The target was HI_1249, an uncharacterized protein from Haemophilus influenzae: HPHAFIDIQTTPIIENNQLTGFSMKWTLDEPSSSAVIYDMKQARTKAEKQKLLDDVMGNIVSEHYFSYLYDAQNNKIKYSPRPKNYGINVQGLQLQYYFDVPLAHPQKLEKNTFSLQTYDPTYYVAMTYASKSAVDFSALSKNCQGKLIEPNVDEKIQAYASSLDKSQKNEDDSLGVMFAQKIIIQCE

The starting binder was a nanobody of 116 residues: QLQLVESGGGLVQAGGSLRLSCTASGSTYYMGWFRQGPGKEREFVAVISLIRGSTYYVDSVKGRFTISRDNAKNTLYLQMNSLKSEDTAVYYCAAAKNDLGPFSYWGKGTRVTVSS

Predicted starting complex, target first:
Amino acid sequence: HPHAFIDIQTTPIIENNQLTGFSMKWTLDEPSSSAVIYDMKQARTKAEKQKLLDDVMGNIVSEHYFSYLYDAQNNKIKYSPRPKNYGINVQGLQLQYYFDVPLAHPQKLEKNTFSLQTYDPTYYVAMTYASKSAVDFSALSKNCQGKLIEPNVDEKIQAYASSLDKSQKNEDDSLGVMFAQKIIIQCE
Amino acid sequence: QLQLVESGGGLVQAGGSLRLSCTASGSTYYMGWFRQGPGKEREFVAVISLIRGSTYYVDSVKGRFTISRDNAKNTLYLQMNSLKSEDTAVYYCAAAKNDLGPFSYWGKGTRVTVSS
Repeated sequence: HPHAFIDIQTTPIIENNQLTGFSMKWTLDEPSSSAVIYDMKQARTKAEKQKLLDDVMGNIVSEHYFSYLYDAQNNKIKYSPRPKNYGINVQGLQLQYYFDVPLAHPQKLEKNTFSLQTYDPTYYVAMTYASKSAVDFSALSKNCQGKLIEPNVDEKIQAYASSLDKSQKNEDDSLGVMFAQKIIIQCE
Repeated sequence: QLQLVESGGGLVQAGGSLRLSCTASGSTYYMGWFRQGPGKEREFVAVISLIRGSTYYVDSVKGRFTISRDNAKNTLYLQMNSLKSEDTAVYYCAAAKNDLGPFSYWGKGTRVTVSS
């Protein structure tokens, strides 16, 4: 663990002083990218290419965008099952999925705090913000502050993850959260 | 929990042939072979798509290696011909369970040694 890697970029979507969603870009590692790129080249028609994209988006939505969004009271904030503005970029040898994740209900920013993590619970896939610039807080109003918080990973946690690679018998759906970075949006 | 079980590695003379096998315990969308030579990073070798049957190879093995799949047996093959000493590596079977594409499932690997 991990066995595959996704670099993520996330931008909060703000409309009428409310949080309405997140714009995301997921860049796959080169091995995983090559498989998808070559499969796409075999799709000869516009309809075939669109079906491949729609099927991928369906799988992302079925996993709740691998994203866990909470308010200050630790209540889960729900997403729309209908992603917007989605597609695929190819950047050199790497494939990038992009999409908007709408919230089911817009969330008022004033006097609220939001916590977002994007991760694979099993940690087979490491989903990582490569730097602080991977999260774009520029749409936040003056009364809001955005932060990217690193996980507190010690050697015991790393050793545990390595031990699961040896066993292969059991997945641990609580592993990924231990390595997950956290976006905090805090508004006065 | 998807499991991948590899077999077929061994010692072979340069110019020889070997066939690797990998059996998957469940459905896969992509399957591929990767390898890691002594002191090197893991590198891509070949991939096949379940739905389209499309294949792709790293340039260094084109014309010598053939990836194929028996869907009825849920088994991936890598036929390696005209083997060279630089093909010496641990060969890993890998799979993506859906069309999202991350190779998140890996076998333990099988060692191929090509002697001169």

Residues were numbered sequentially along each chain, not by an antibody scheme. The site included two helical stretches of the target, Pro31 to Gln42 and Leu52 to Ile60, which carried the acidic Asp39 and Asp55. Strands supplied Tyr97 and a hydrophobic patch of Ala4, Ile6, Leu28 and Val125, while loops added His3, Tyr124 and Gln168. All structures and binding outcomes were computational estimates, and none was measured. Each round edited the best design so far, termed the parent.

In round 1, binder Asp99 to Asn and Pro102 to Ile sent predicted binding sharply up. Asp99 had placed a negative charge beside target Asp55, whereas neutral Asn hydrogen-bonded to that residue's backbone and kept the bond to target Asn59. Pro102 had only grazed the hydrophobic patch, while Ile packed against target Ile6, Leu28 and Val125. Relief of repulsion and fuller packing were both plausible causes, and the two edits were carried forward together.

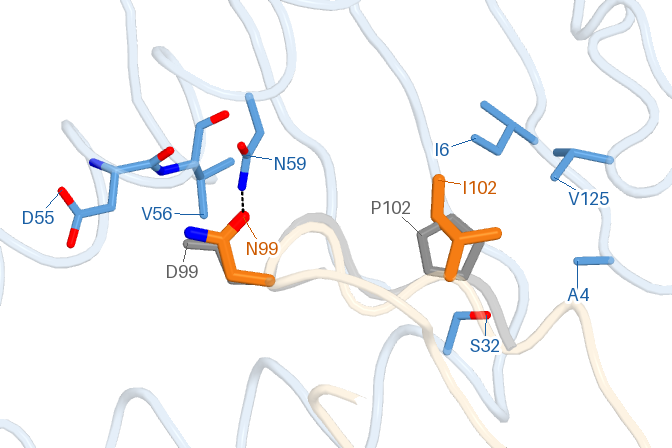
Binder Asp99 to Asn and Pro102 to Ile near target Ile6, Asp55, Asn59 and Val125, with old side chains gray, new ones orange and target residues blue. These views use one predicted model apiece and draw its polar contacts as dashes; only those that persist from model to model count as bonds in the text.

Round 2 changed binder Asn99 to Val, Ile102 to Gly and Phe103 to Tyr, and computed affinity was far lower than the parent's. Val could not make the side-chain hydrogen bonds of Asn99, Gly offered the hydrophobic patch no side chain, and Tyr added a hydroxyl to a ring that had rested on target Ser32 and Ala35. No reliable pose emerged, so these explanations remained conjecture.

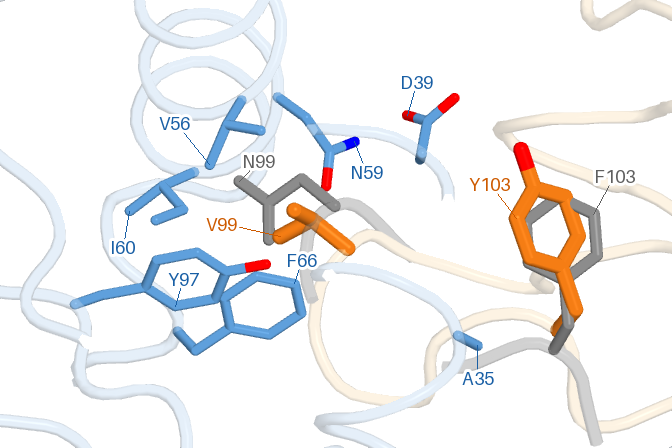
Binder Asn99 to Val and Phe103 to Tyr near target Ala35, Val56 and Asn59, with the old binder laid onto the new pose.

With binder Tyr56 to Arg, Gly101 to Tyr and Ser104 to Val in round 3, recognition of the target was predicted to deteriorate greatly. Arg56 replaced a hydrogen bond to target Asp39 with a salt bridge, Tyr101 bonded to the same carboxylate, and Val104 gained a backbone bond to target His3. However, binder Tyr30 lost its hold on Asp39, and binder Val47 left target Ala35. The larger side chains may have displaced better interactions than they supplied.

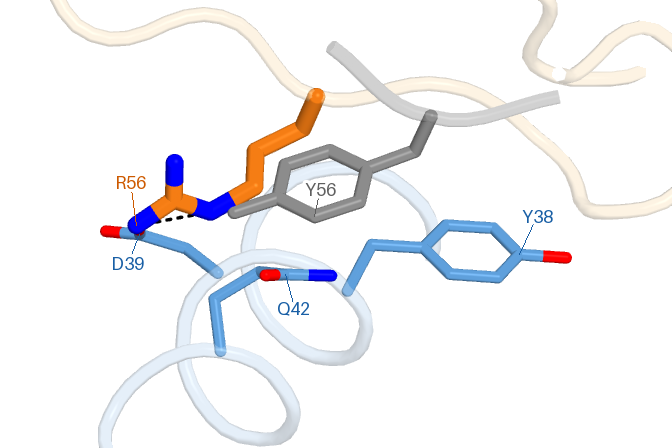
Binder Tyr56 to Arg beside target Tyr38, Asp39 and Gln42.

Relative to the parent, binder Leu100 to Ser in round 4 was predicted to bind worse. Leu had lain against target Val56, Asn59 and Ile60. Ser retained only the Ile60 contact and the backbone hydrogen bond to target Tyr97, and the pose shifted. This single edit suggested that the helix needed a nonpolar partner of some bulk.

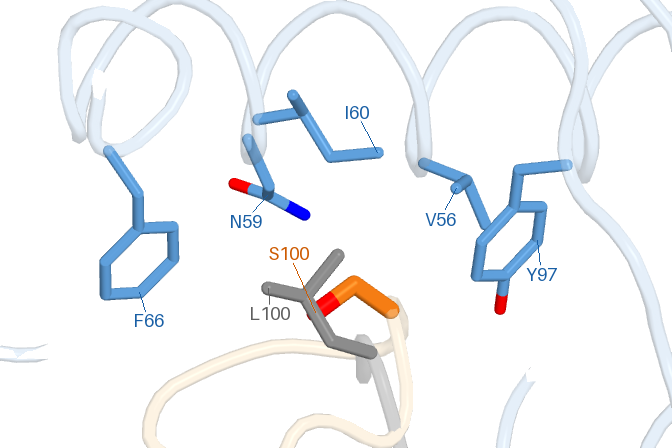
Binder Leu100 to Ser among target Val56, Asn59, Ile60 and Tyr97.

When round 5 changed binder Ser49 to Tyr, Gly101 to Tyr and Phe103 to Ser, modelled binding fell steeply. The edits put rings at two small positions, near target Asp39 and Ser32, and removed the ring that had covered target Ser32 and Ala35. Crowding or lost packing could have been responsible, but the complex was too uncertain to tell.

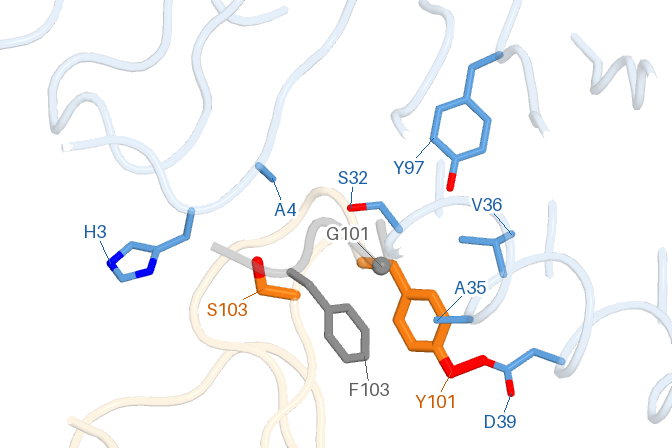
Binder Gly101 to Tyr and Phe103 to Ser near target Ser32, Ala35, Val36 and Asp39.

In round 6, predicted binding after binder Leu50 to Val, Leu100 to Ile and Ser104 to Ala was stronger. Position 50 made no consistent target contact in either form. Ile100 gave up target Val56 but kept Asn59, Ile60 and the backbone bond to Tyr97. Position 104 exchanged packing against target Tyr124 for a backbone hydrogen bond to target His3. No edit could be credited alone, and all three entered the parent.

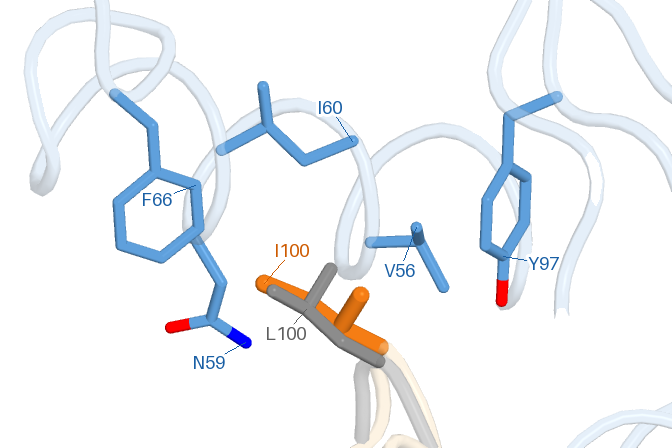
Binder Leu100 to Ile among target Val56, Asn59, Ile60 and Tyr97.

Round 7 combined binder Ser54 to Leu, Thr55 to Phe and Asn98 to Gln, leaving computed binding essentially flat. Leu54 made fuller contact with target Gln42 than Ser had, Phe55 just reached it, and Gln98 added a hydrogen bond to target Glu63. These contacts may have been too peripheral to matter, and the edits were not kept.

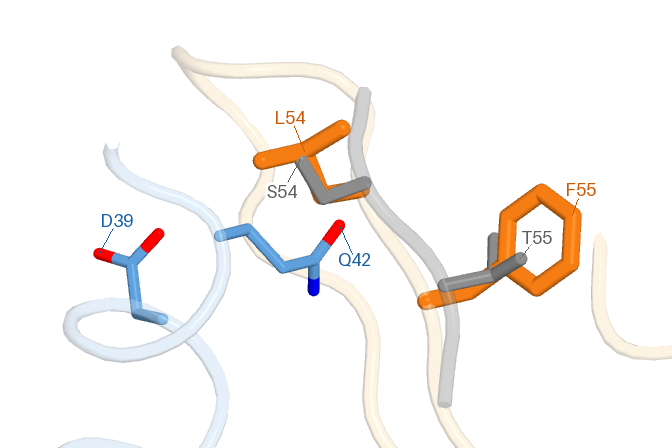
Binder Ser54 to Leu and Thr55 to Phe near target Asp39 and Gln42.

For binder Arg52 to Gln in round 8, predicted affinity was about the same as the parent's. The salt bridge to target Asp39 disappeared, and Gln found no lasting partner. The bridge therefore seemed dispensable, perhaps because binder Tyr30 and Tyr56 already engaged that carboxylate. The parent retained Arg.

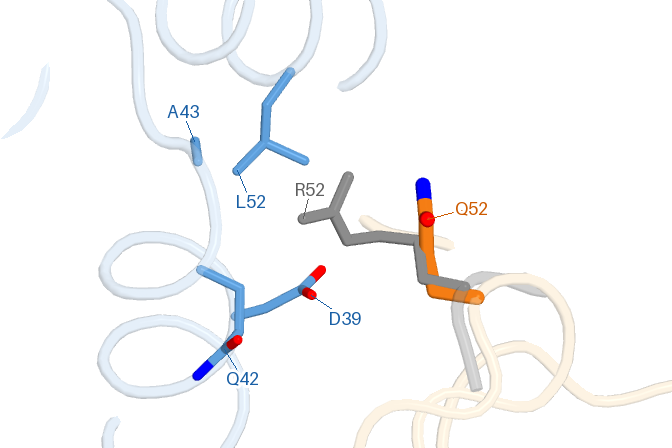
Binder Arg52 to Gln near target Asp39, Gln42 and Ala43.

With binder Tyr105 to Met in round 9, recognition was expected to continue largely unaltered. Both side chains lay against target Tyr124, suggesting that this contact did not require an aromatic ring. The edit was not adopted.

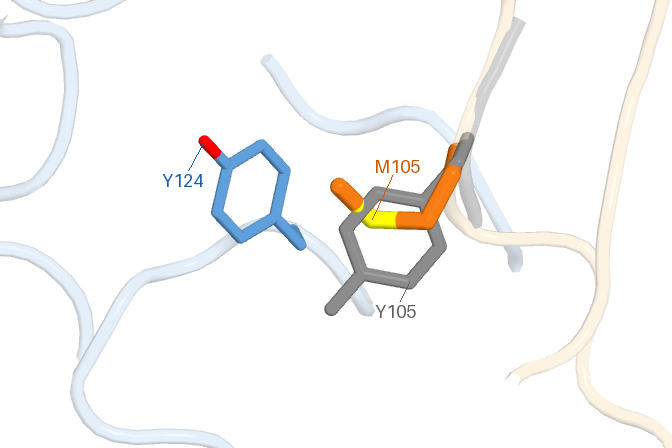
Binder Tyr105 to Met beside target Tyr124.

In round 10, binder Ile102 to Leu was predicted to bind about as well as the parent. Leu kept the contacts with target Ile6 and Val125 and also reached Leu28. The patch apparently accepted either branching pattern, and Ile stayed.

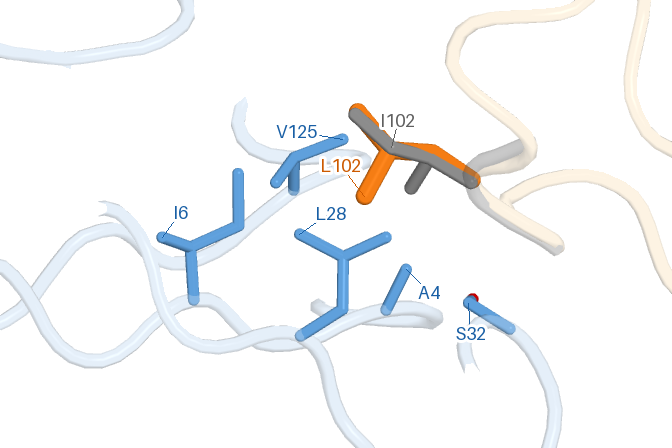
Binder Ile102 to Leu among target Ile6, Leu28 and Val125.

When binder Ser49 to Asn was applied in round 11, modelled binding rose slightly. Ser had scarcely reached target Asp39, whereas the longer amide formed a hydrogen bond to it. With no other contact changing, this bond was the likely source of the small gain, and Asn49 joined the parent.

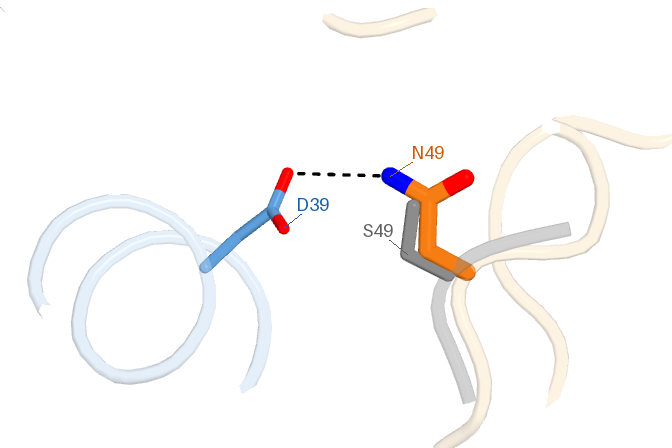
Binder Ser49 to Asn beside target Asp39.

In round 12, predicted binding after binder Asn49 to Ser, Asn99 to Ala and Ile100 to Leu was about the same. Position 49 lost its bond to target Asp39, Leu100 regained target Val56, and Ala99 packed against target Asp55 and Val56 while bonding to Asn59 through its own backbone. The amide at 99 thus seemed inessential, although opposing effects could have cancelled. The parent was unchanged.

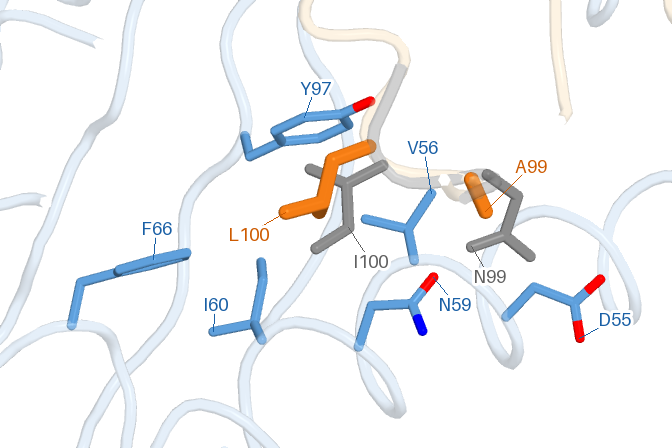
Binder Asn99 to Ala and Ile100 to Leu near target Asp55, Val56, Asn59 and Ile60.

Round 13 paired binder Ile100 to Leu with Phe103 to Tyr, and computed binding went down. Leu added contacts with target Val56 and Phe66, and Tyr kept those of Phe with target Ser32 and Ala35, so the contacts did not explain the decline. Because Leu100 had been tolerated before, the new hydroxyl was the likelier cause, though it was never tested alone.

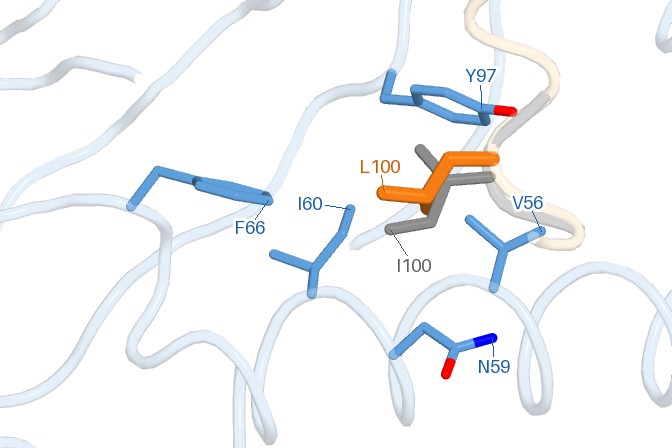
Binder Ile100 to Leu among target Val56, Asn59, Ile60 and Phe66.

For binder Ile102 to Met in round 14, predicted affinity roughly matched the parent's. Met touched target Ala4, Leu28 and Ser32 as well as Ile6 and Val125, but binder Ala104 and Trp106 lost their hydrogen bonds to target His3. Those losses may have offset the broader packing, and Ile was retained.

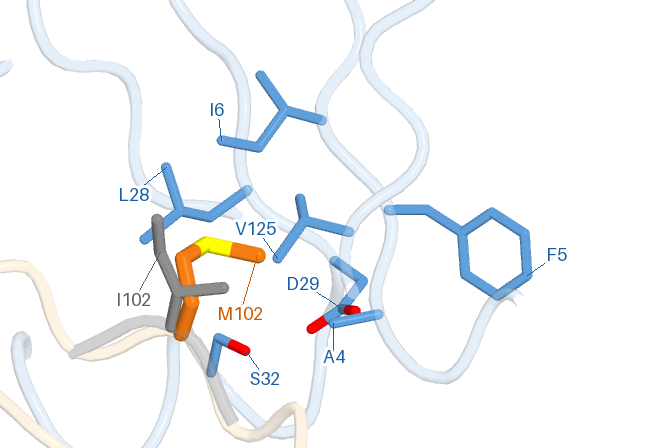
Binder Ile102 to Met among target Ala4, Ile6, Leu28 and Val125.

The best design carried the edits of rounds 1, 6 and 11 and was predicted to bind far better than the start: QLQLVESGGGLVQAGGSLRLSCTASGSTYYMGWFRQGPGKEREFVAVINVIRGSTYYVDSVKGRFTISRDNAKNTLYLQMNSLKSEDTAVYYCAAAKNNIGIFAYWGKGTRVTVSS

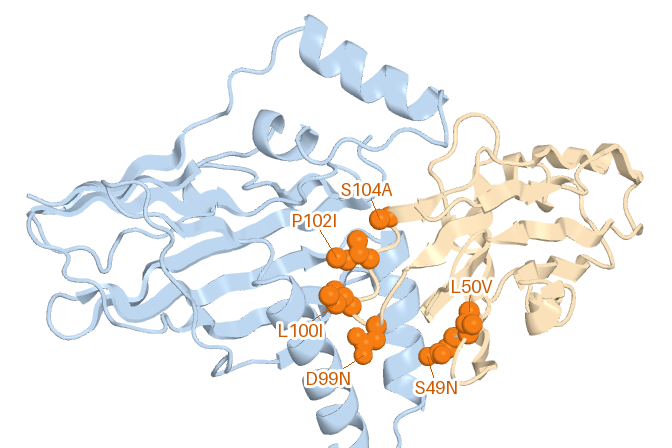
The final complex, with the target pale blue, the binder pale orange and side chains that differ from the start as orange spheres.

Overall, the predictions favored an interface built on binder residues 99 to 106. They preferred a neutral Asn or Ala at 99 beside target Asp55, Ile or Leu at 100 against target Ile60, and Ile, Leu or Met at 102 on the hydrophobic patch. Binder Gly101 and Phe103 supplied backbone bonds to target Ser32, and Ala104 and Trp106 held target His3. Target Asp39 was well served by neutral hydrogen-bond donors at binder positions 30, 49 and 56, with little apparent benefit from a salt bridge. The predictions disfavored a small polar residue at 100. On the weaker evidence of combined edits, they also argued against an acid at 99, bulky replacements at 49 or 101, Arg at 56, Pro or Gly at 102, and Tyr or Ser at 103.